# A helical minibinder against a Telluribacter response regulator

The surface we are going to look at belongs to a response regulator from Telluribacter. It consists of a helix near the end of the chain, a neighboring strand, and a second helix beyond it, with aromatic and aliphatic side chains set among polar ones. The starting binder covered it with two helices and their connecting loop.

The target sequence: MKKVDILYIEDNPDDVLFFERIVKKLDETLTFEVAGSGTEAFSKLNGENSDPIVPRLILVDMNLPGLSGVEIIRSLRQNQKTRHLPLIIFSTSDFPTDIKNSYEAGATGYLVKSSSYKGRAQQLDHAHKFWIVSNQHF

The starting binder: SAELLEGIRQYVLQMARHMPPEGRERLRRALRLASLRLRKQGLREVPRDFVREMWEELEREERRRRRRR

Predicted starting complex, target first:
Amino acid sequence: MKKVDILYIEDNPDDVLFFERIVKKLDETLTFEVAGSGTEAFSKLNGENSDPIVPRLILVDMNLPGLSGVEIIRSLRQNQKTRHLPLIIFSTSDFPTDIKNSYEAGATGYLVKSSSYKGRAQQLDHAHKFWIVSNQHF
Amino acid sequence: SAELLEGIRQYVLQMARHMPPEGRERLRRALRLASLRLRKQGLREVPRDFVREMWEELEREERRRRRRR
């Protein structure tokens, strides 16, 4: 069993690169995993090729190969290991139907990706502080 | 720290912007839990009424935006 702070489900390599750079700069001790699809994410969660991961926060992009972000949220809410976790959509889409469908599927929140690197870094910083840092102990 | 509380505040404001009523209740619950955990860790900068004041601020902003329409 491998504990990670963040599982990020994202297939765009530039967005993955930005995420990795930002979170390492925020907190050197922060651990994360990246999955390029819902299928890969479920494989990591189930431990099909390695120890199953146990994330504290799951960030999900809307536009993925195979299952959409909404479909992934719905599946995660039905999974015993993840149904209680914060599930946040992190997407460029601000369409009201995407937002509505995400919350109906069980999303904890919906975060529209900033168009700038600095804004995206702030978004990730705020989410990290709320979900990860506020839960740390001495 | 003040920086941590500001980050939490900014997160709540960002999430609430697009959130339906069902999601708002979940967010309030999560904020309450985060506040309790921080106080248990001895962070003296977390006011006892932080959650209530934050939520009242959000509701005031929502009412102001609707009246201007």

Every structure and binding effect described here was computed, and none was measured. Each variant was made from the best design so far, the parent, and compared with it. Residues numbered up to 69 are the binder's; all higher numbers are the target's.

## The helices facing target His126 and Asn135

We began with Q10T, and predicted binding was reduced. Threonine still lay against target His126, as glutamine had, but binder Arg26 lost its hydrogen bond to the Ala107 backbone, and Ala30 lost its packing against Phe130 and Trp131. The cost may have arisen at those more distant sites.

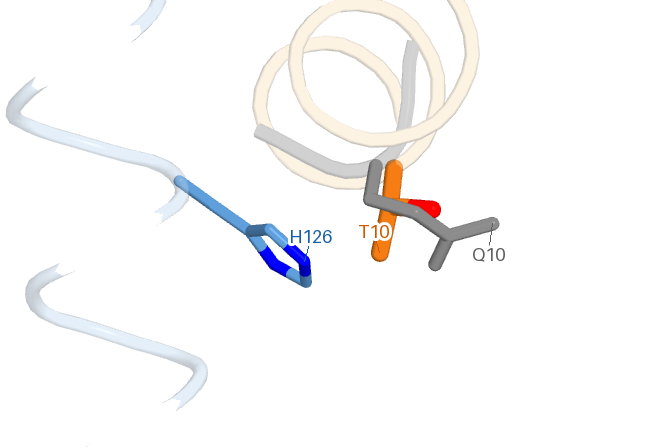
Q10T beside target His126, with the old side chain gray, the new one orange and target residues blue. The close-ups each come from a single predicted structure, whose polar contacts are dashed; the text goes by what most predictions agree on, which may be fewer bonds.

With R37T, predicted binding was essentially unchanged. The long arginine in the second helix had hydrogen-bonded to target Asn135, whereas threonine rested against Ser134. The Arg26 bond to Ala107 disappeared again, so neither bond seemed indispensable.

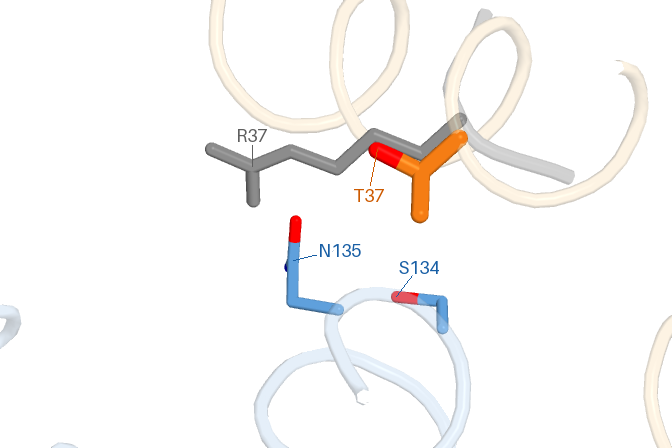
R37T with target Ser134 and Asn135.

## The first helix and the loop

Q14E+R17E improved the modelled interface. Position 14 left target Leu111 for Gln123 and His126, forming a hydrogen bond with the histidine, while position 17 had no lasting contact before or after. Elsewhere, binder Gln41 gained a bond to the Ser134 backbone and Met19 drew away from Tyr103. Neither mutation could take the credit alone, and both went into the new parent.

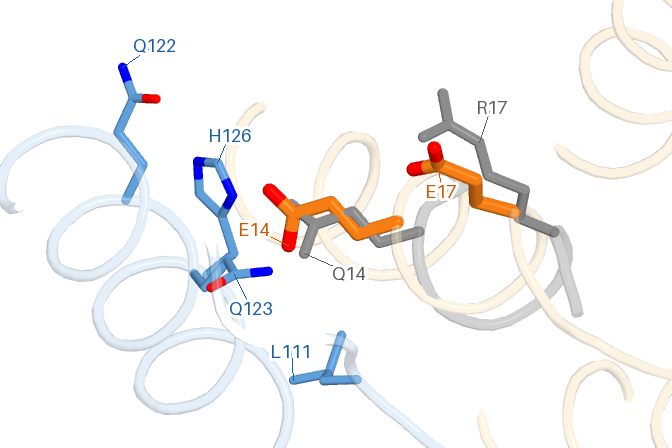
Q14E+R17E with target Leu111, Gln122, Gln123 and His126.

L4Y made the design less likely to bind, by the model. Leucine, early in the first helix, had touched both Lys129 and Val133 of the target. Tyrosine kept only Lys129, suggesting that a large, flat ring fitted this spot less well.

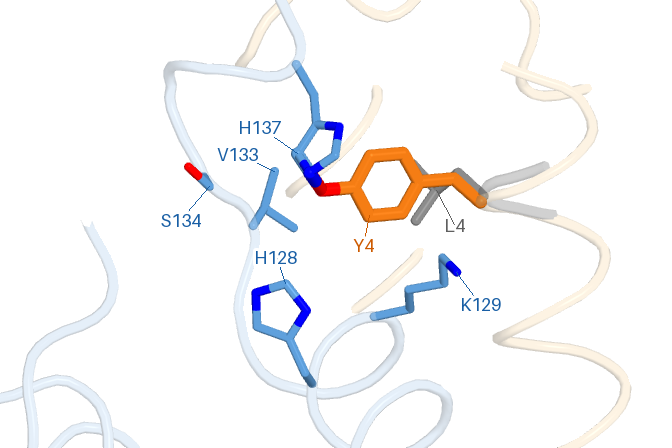
L4Y with target His128, Lys129, Val133, Ser134 and His137.

In the loop, H18F left predicted binding about the same. Either ring lay against target Ile99 and Val112, so extra hydrophobicity apparently added little. The parent kept histidine.

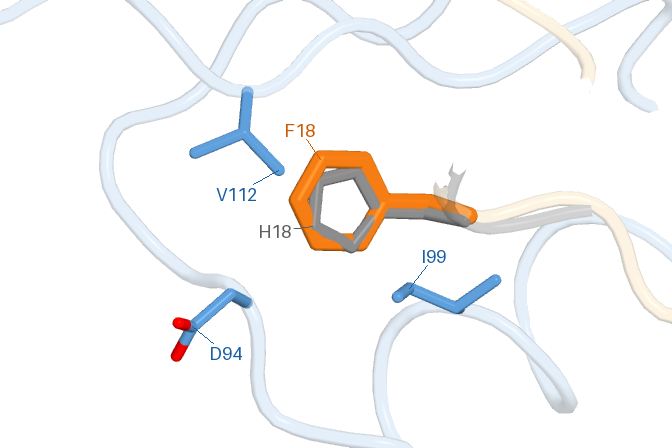
H18F with target Asp94, Ile99 and Val112.

E14L produced no clear change in predicted binding. Leucine kept target Gln123 and traded His126 for Leu111, while binder Met15 lost Tyr110 and Gln41 lost His137. Nonpolar packing may have made up for the hydrogen bond, or the earlier gain may have owed something to Glu17. Glu14 stayed.

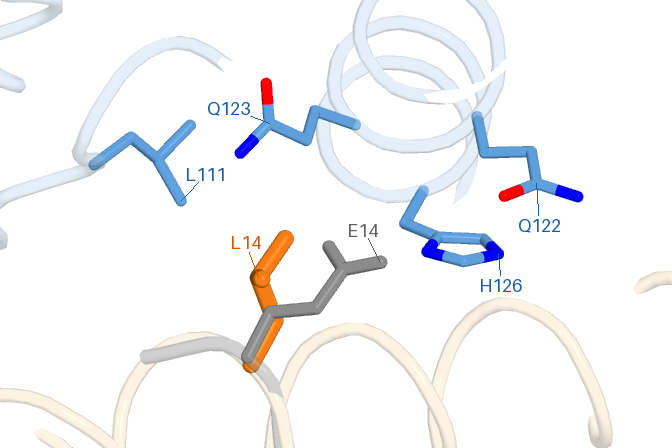
E14L with target Leu111, Gln122, Gln123 and His126.

Next came M15K+P20D, and predicted binding was far weaker. Met15 had covered the target strand at Gly109, Tyr110 and Leu111, and Pro20 had sat against Ile99 and Tyr103. The variant could not be placed reliably. Burying charges against largely nonpolar surfaces is costly, which offers a plausible reason for either mutation to hurt.

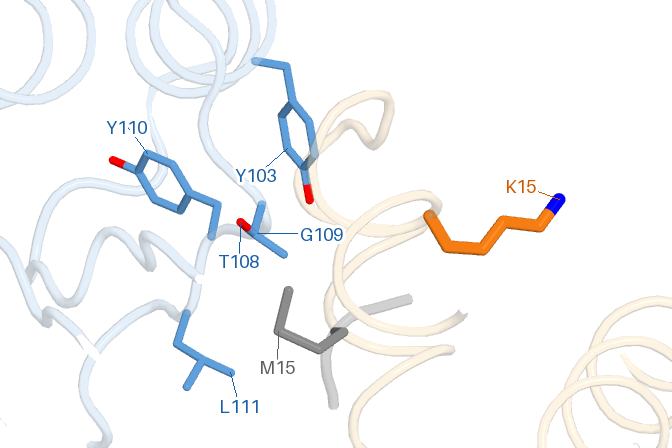
M15K, with the variant laid onto the parent's pose, near target Tyr103, Thr108, Gly109, Tyr110 and Leu111.

## Around target Ser134 and the strand

L38N+Q41M was computed to be strongly unfavorable. Asparagine replaced leucine's packing against target Ser134 with a bond to its backbone, while methionine gave up Gln41's bond to that backbone and its contact with His137. New packing elsewhere, of binder Val12 and Leu27 against Phe130 and Arg26 against Gly106, did not compensate.

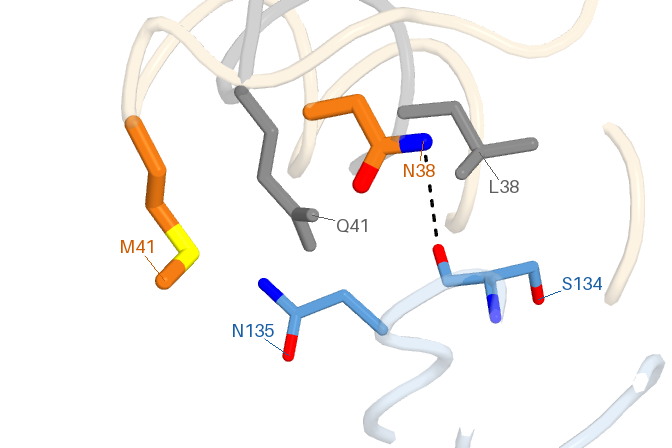
L38N+Q41M, with the parent laid onto the new pose, near target Ser134 and Asn135.

With M15L+Q41W, the modelled interface deteriorated sharply. Leucine touched the same strand residues as methionine, and binder Met19 regained Tyr103. Tryptophan lay against target Asn135 and His137 but lacked the Ser134 backbone bond. That loss may have mattered, although we could not separate it from the altered shape at position 15.

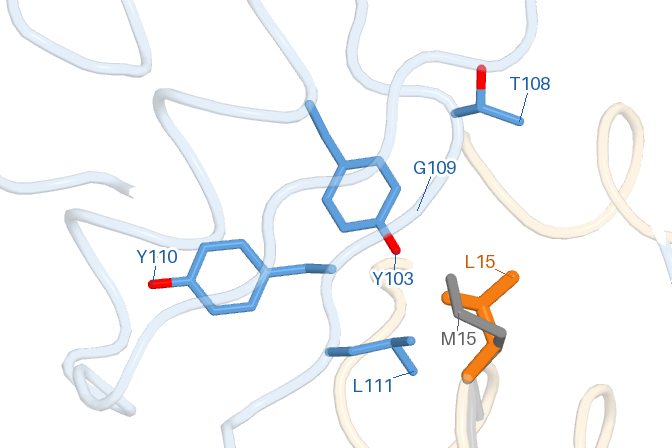
M15L with target Tyr103, Thr108, Gly109, Tyr110 and Leu111.

L38V alone greatly reduced predicted binding. Leucine had rested on target Ser134, and with valine no dependable arrangement of the complex emerged. Valine is shorter and less suited to a helix, and either property might have contributed.

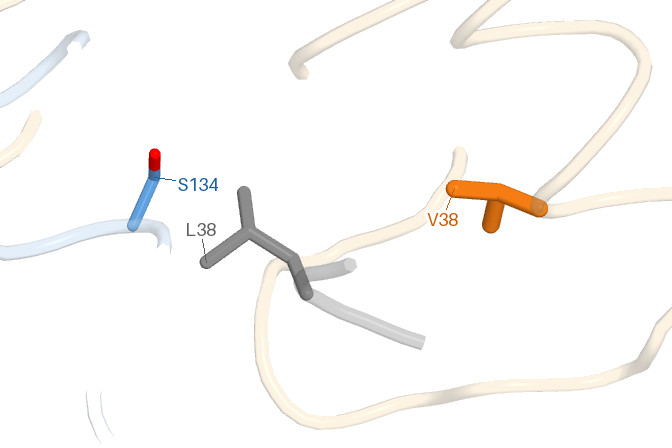
L38V, with the variant laid onto the parent's pose, near target Ser134.

## Along the target helix from Lys129 to Ser134

A30G weakened predicted binding. Alanine's methyl group had nestled against target Phe130 and Trp131, whereas glycine only grazed Phe130. Binder Met15 also lost Tyr110, and Gln41 its Ser134 bond. Glycine probably both removed packing and loosened the second helix.

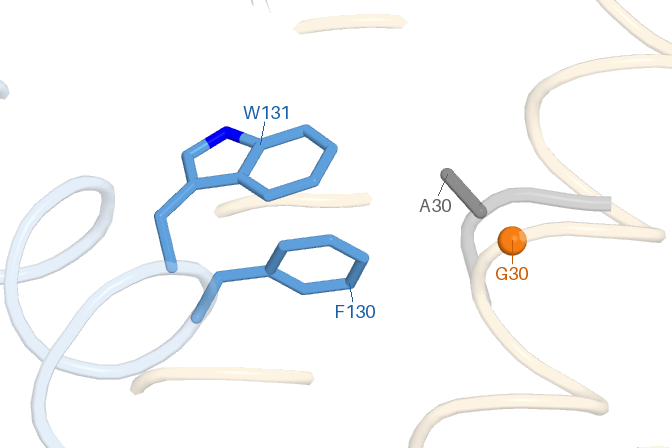
A30G with target Phe130 and Trp131.

L4A was computed to be unfavorable. Alanine scarcely reached target Lys129 and Val133, both of which leucine had covered, and binder Gln41 lost His137. Taken with the tyrosine result, this suggested a preference for a medium-sized aliphatic side chain.

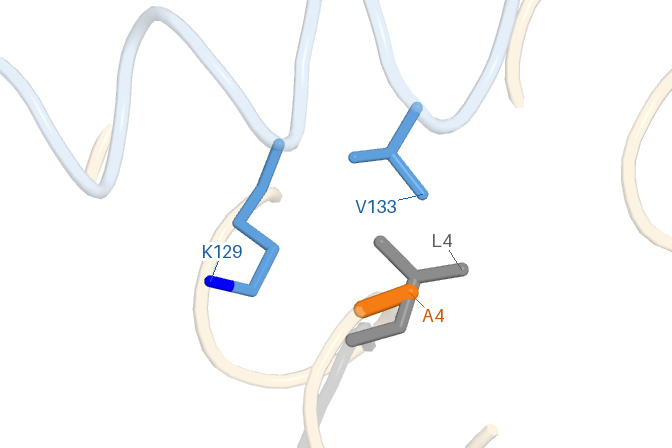
L4A with target Lys129 and Val133.

After L31F, the design was less likely to bind, by the model. Phenylalanine turned a marginal touch on target Phe130 into fuller packing, and binder Val12 joined it there. These added contacts did not explain the result.

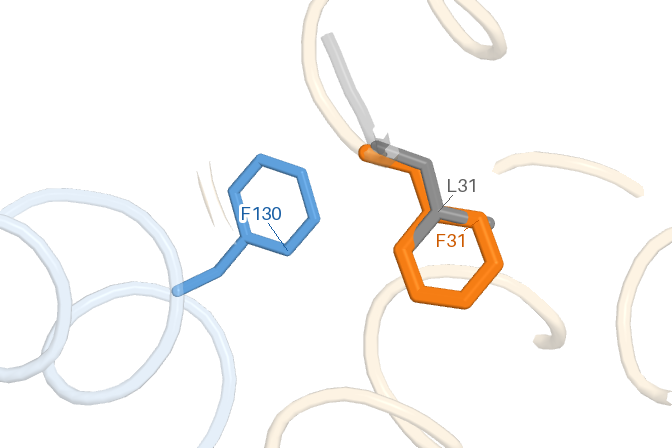
L31F with target Phe130.

The modelled interface deteriorated with L38F. The ring met target Ser134, as leucine had, but binder Gln41 came away from His137. Since the smaller valine had also fared poorly, leucine's particular shape seemed to matter more than bulk.

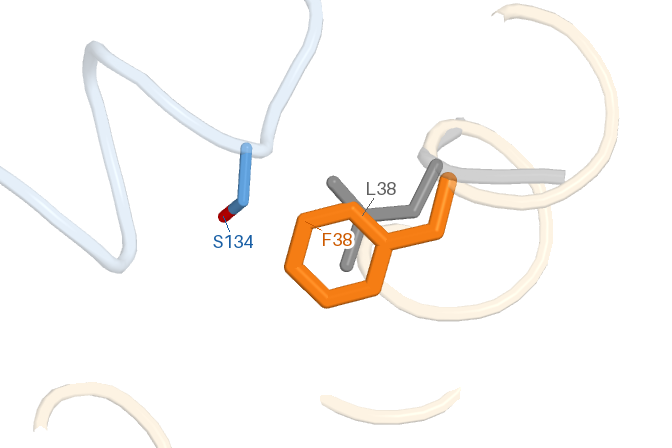
L38F with target Ser134.

## The loop and the second helix

M19L improved predicted binding and was carried forward. Both side chains merely brushed target Tyr103, and binder Gln41 lost its His137 contact, so the contacts offered no explanation for the gain.

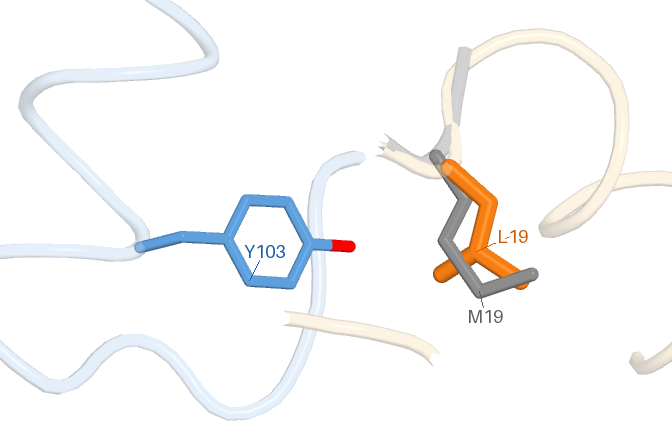
M19L with target Tyr103.

On this new parent, A30G again reduced predicted binding. Packing against target Phe130 and Trp131 dwindled to a faint touch on Phe130, this time with no losses elsewhere. That strengthened the case that alanine itself was useful.

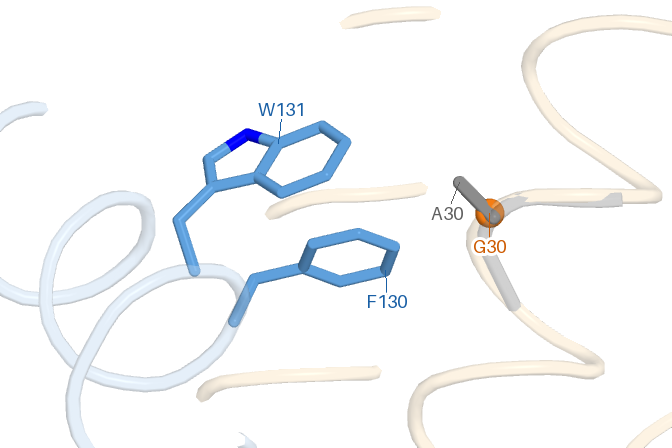
A30G in the Leu19 parent, with target Phe130 and Trp131.

P20L+E22S made binding far less likely, by the model. Pro20 had lain against target Ile99 and Tyr103, and Glu22 had sat near the similarly charged Glu104. The variant had no trustworthy placement. Serine should have eased any repulsion, so suspicion fell on the loss of the rigid proline, though no variant isolated it.

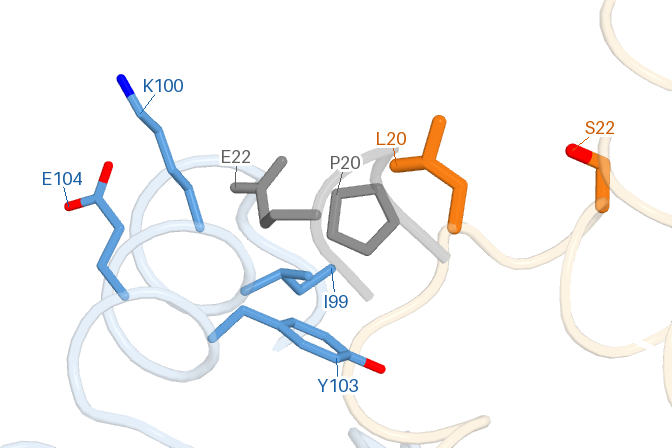
P20L+E22S, with the variant laid onto the parent's pose, near target Ile99, Lys100, Tyr103 and Glu104.

With A34V, predicted binding was stronger, and this variant became the parent. Alanine had hardly reached target Phe130 and Ser134, whereas valine settled against the Phe130 ring. Its extra methyl groups probably filled a small gap.

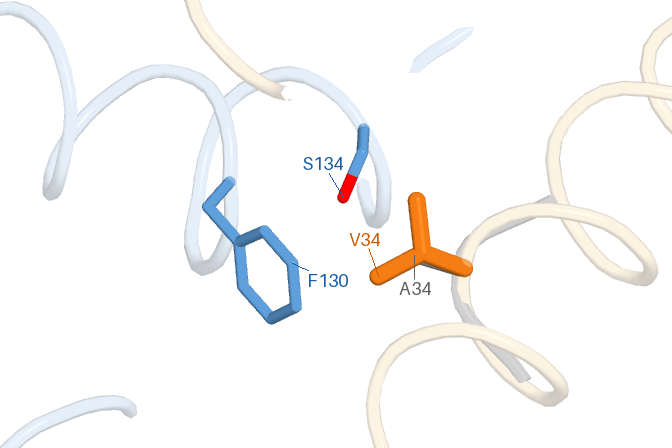
A34V with target Phe130 and Ser134.

E22P+Q41E was computed to be highly unfavorable. In the parent, Glu22 touched target Tyr103, while Gln41 bonded to the Ser134 backbone and met His137. The variant's position was too uncertain to read contacts from. Proline might have distorted the start of the second helix, or the new charge at position 41 might have been poorly accommodated.

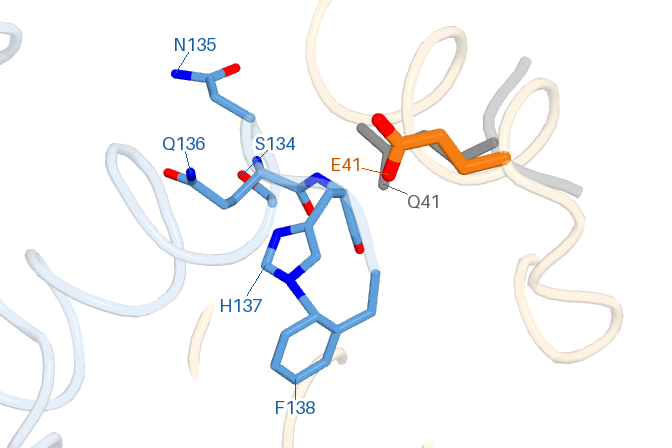
Q41E with target Ser134, Asn135, Gln136, His137 and Phe138.

## The whole interface

The best design carried Q14E+R17E+M19L+A34V. Its predicted binding was far stronger than the starting binder's, and its interface was modelled with confidence.

The final sequence: SAELLEGIRQYVLEMAEHLPPEGRERLRRALRLVSLRLRKQGLREVPRDFVREMWEELEREERRRRRRR

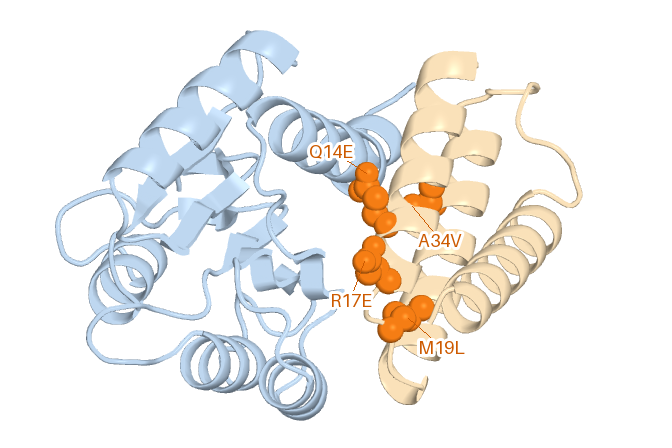
The final complex, with the target pale blue, the binder pale orange and side chains that differ from the start as orange spheres.

So what did this target want? The predictions favored closely fitted nonpolar side chains around target Phe130 and Trp131: alanine at binder position 30, leucine at 31 and valine at 34, flanked by leucines at 4 and 38. Binder Ile8 and Tyr11 also covered this patch, the tyrosine hydrogen-bonding to Trp131, but neither was varied.

Toward the target strand and Tyr103, they favored Leu19 and keeping Met15 and Pro20; beside Ser134, they favored keeping the neutral amide of Gln41. The evidence for those last three came only from paired mutations, as did the gain from glutamates at 14 and 17. There was room for leucine at 14, phenylalanine at 18 or threonine at 37.

The changes to avoid, by the model, were aromatic rings at 4, 31 and 38, smaller side chains at 4, 30 and 38, and charges introduced together at 15 and 20.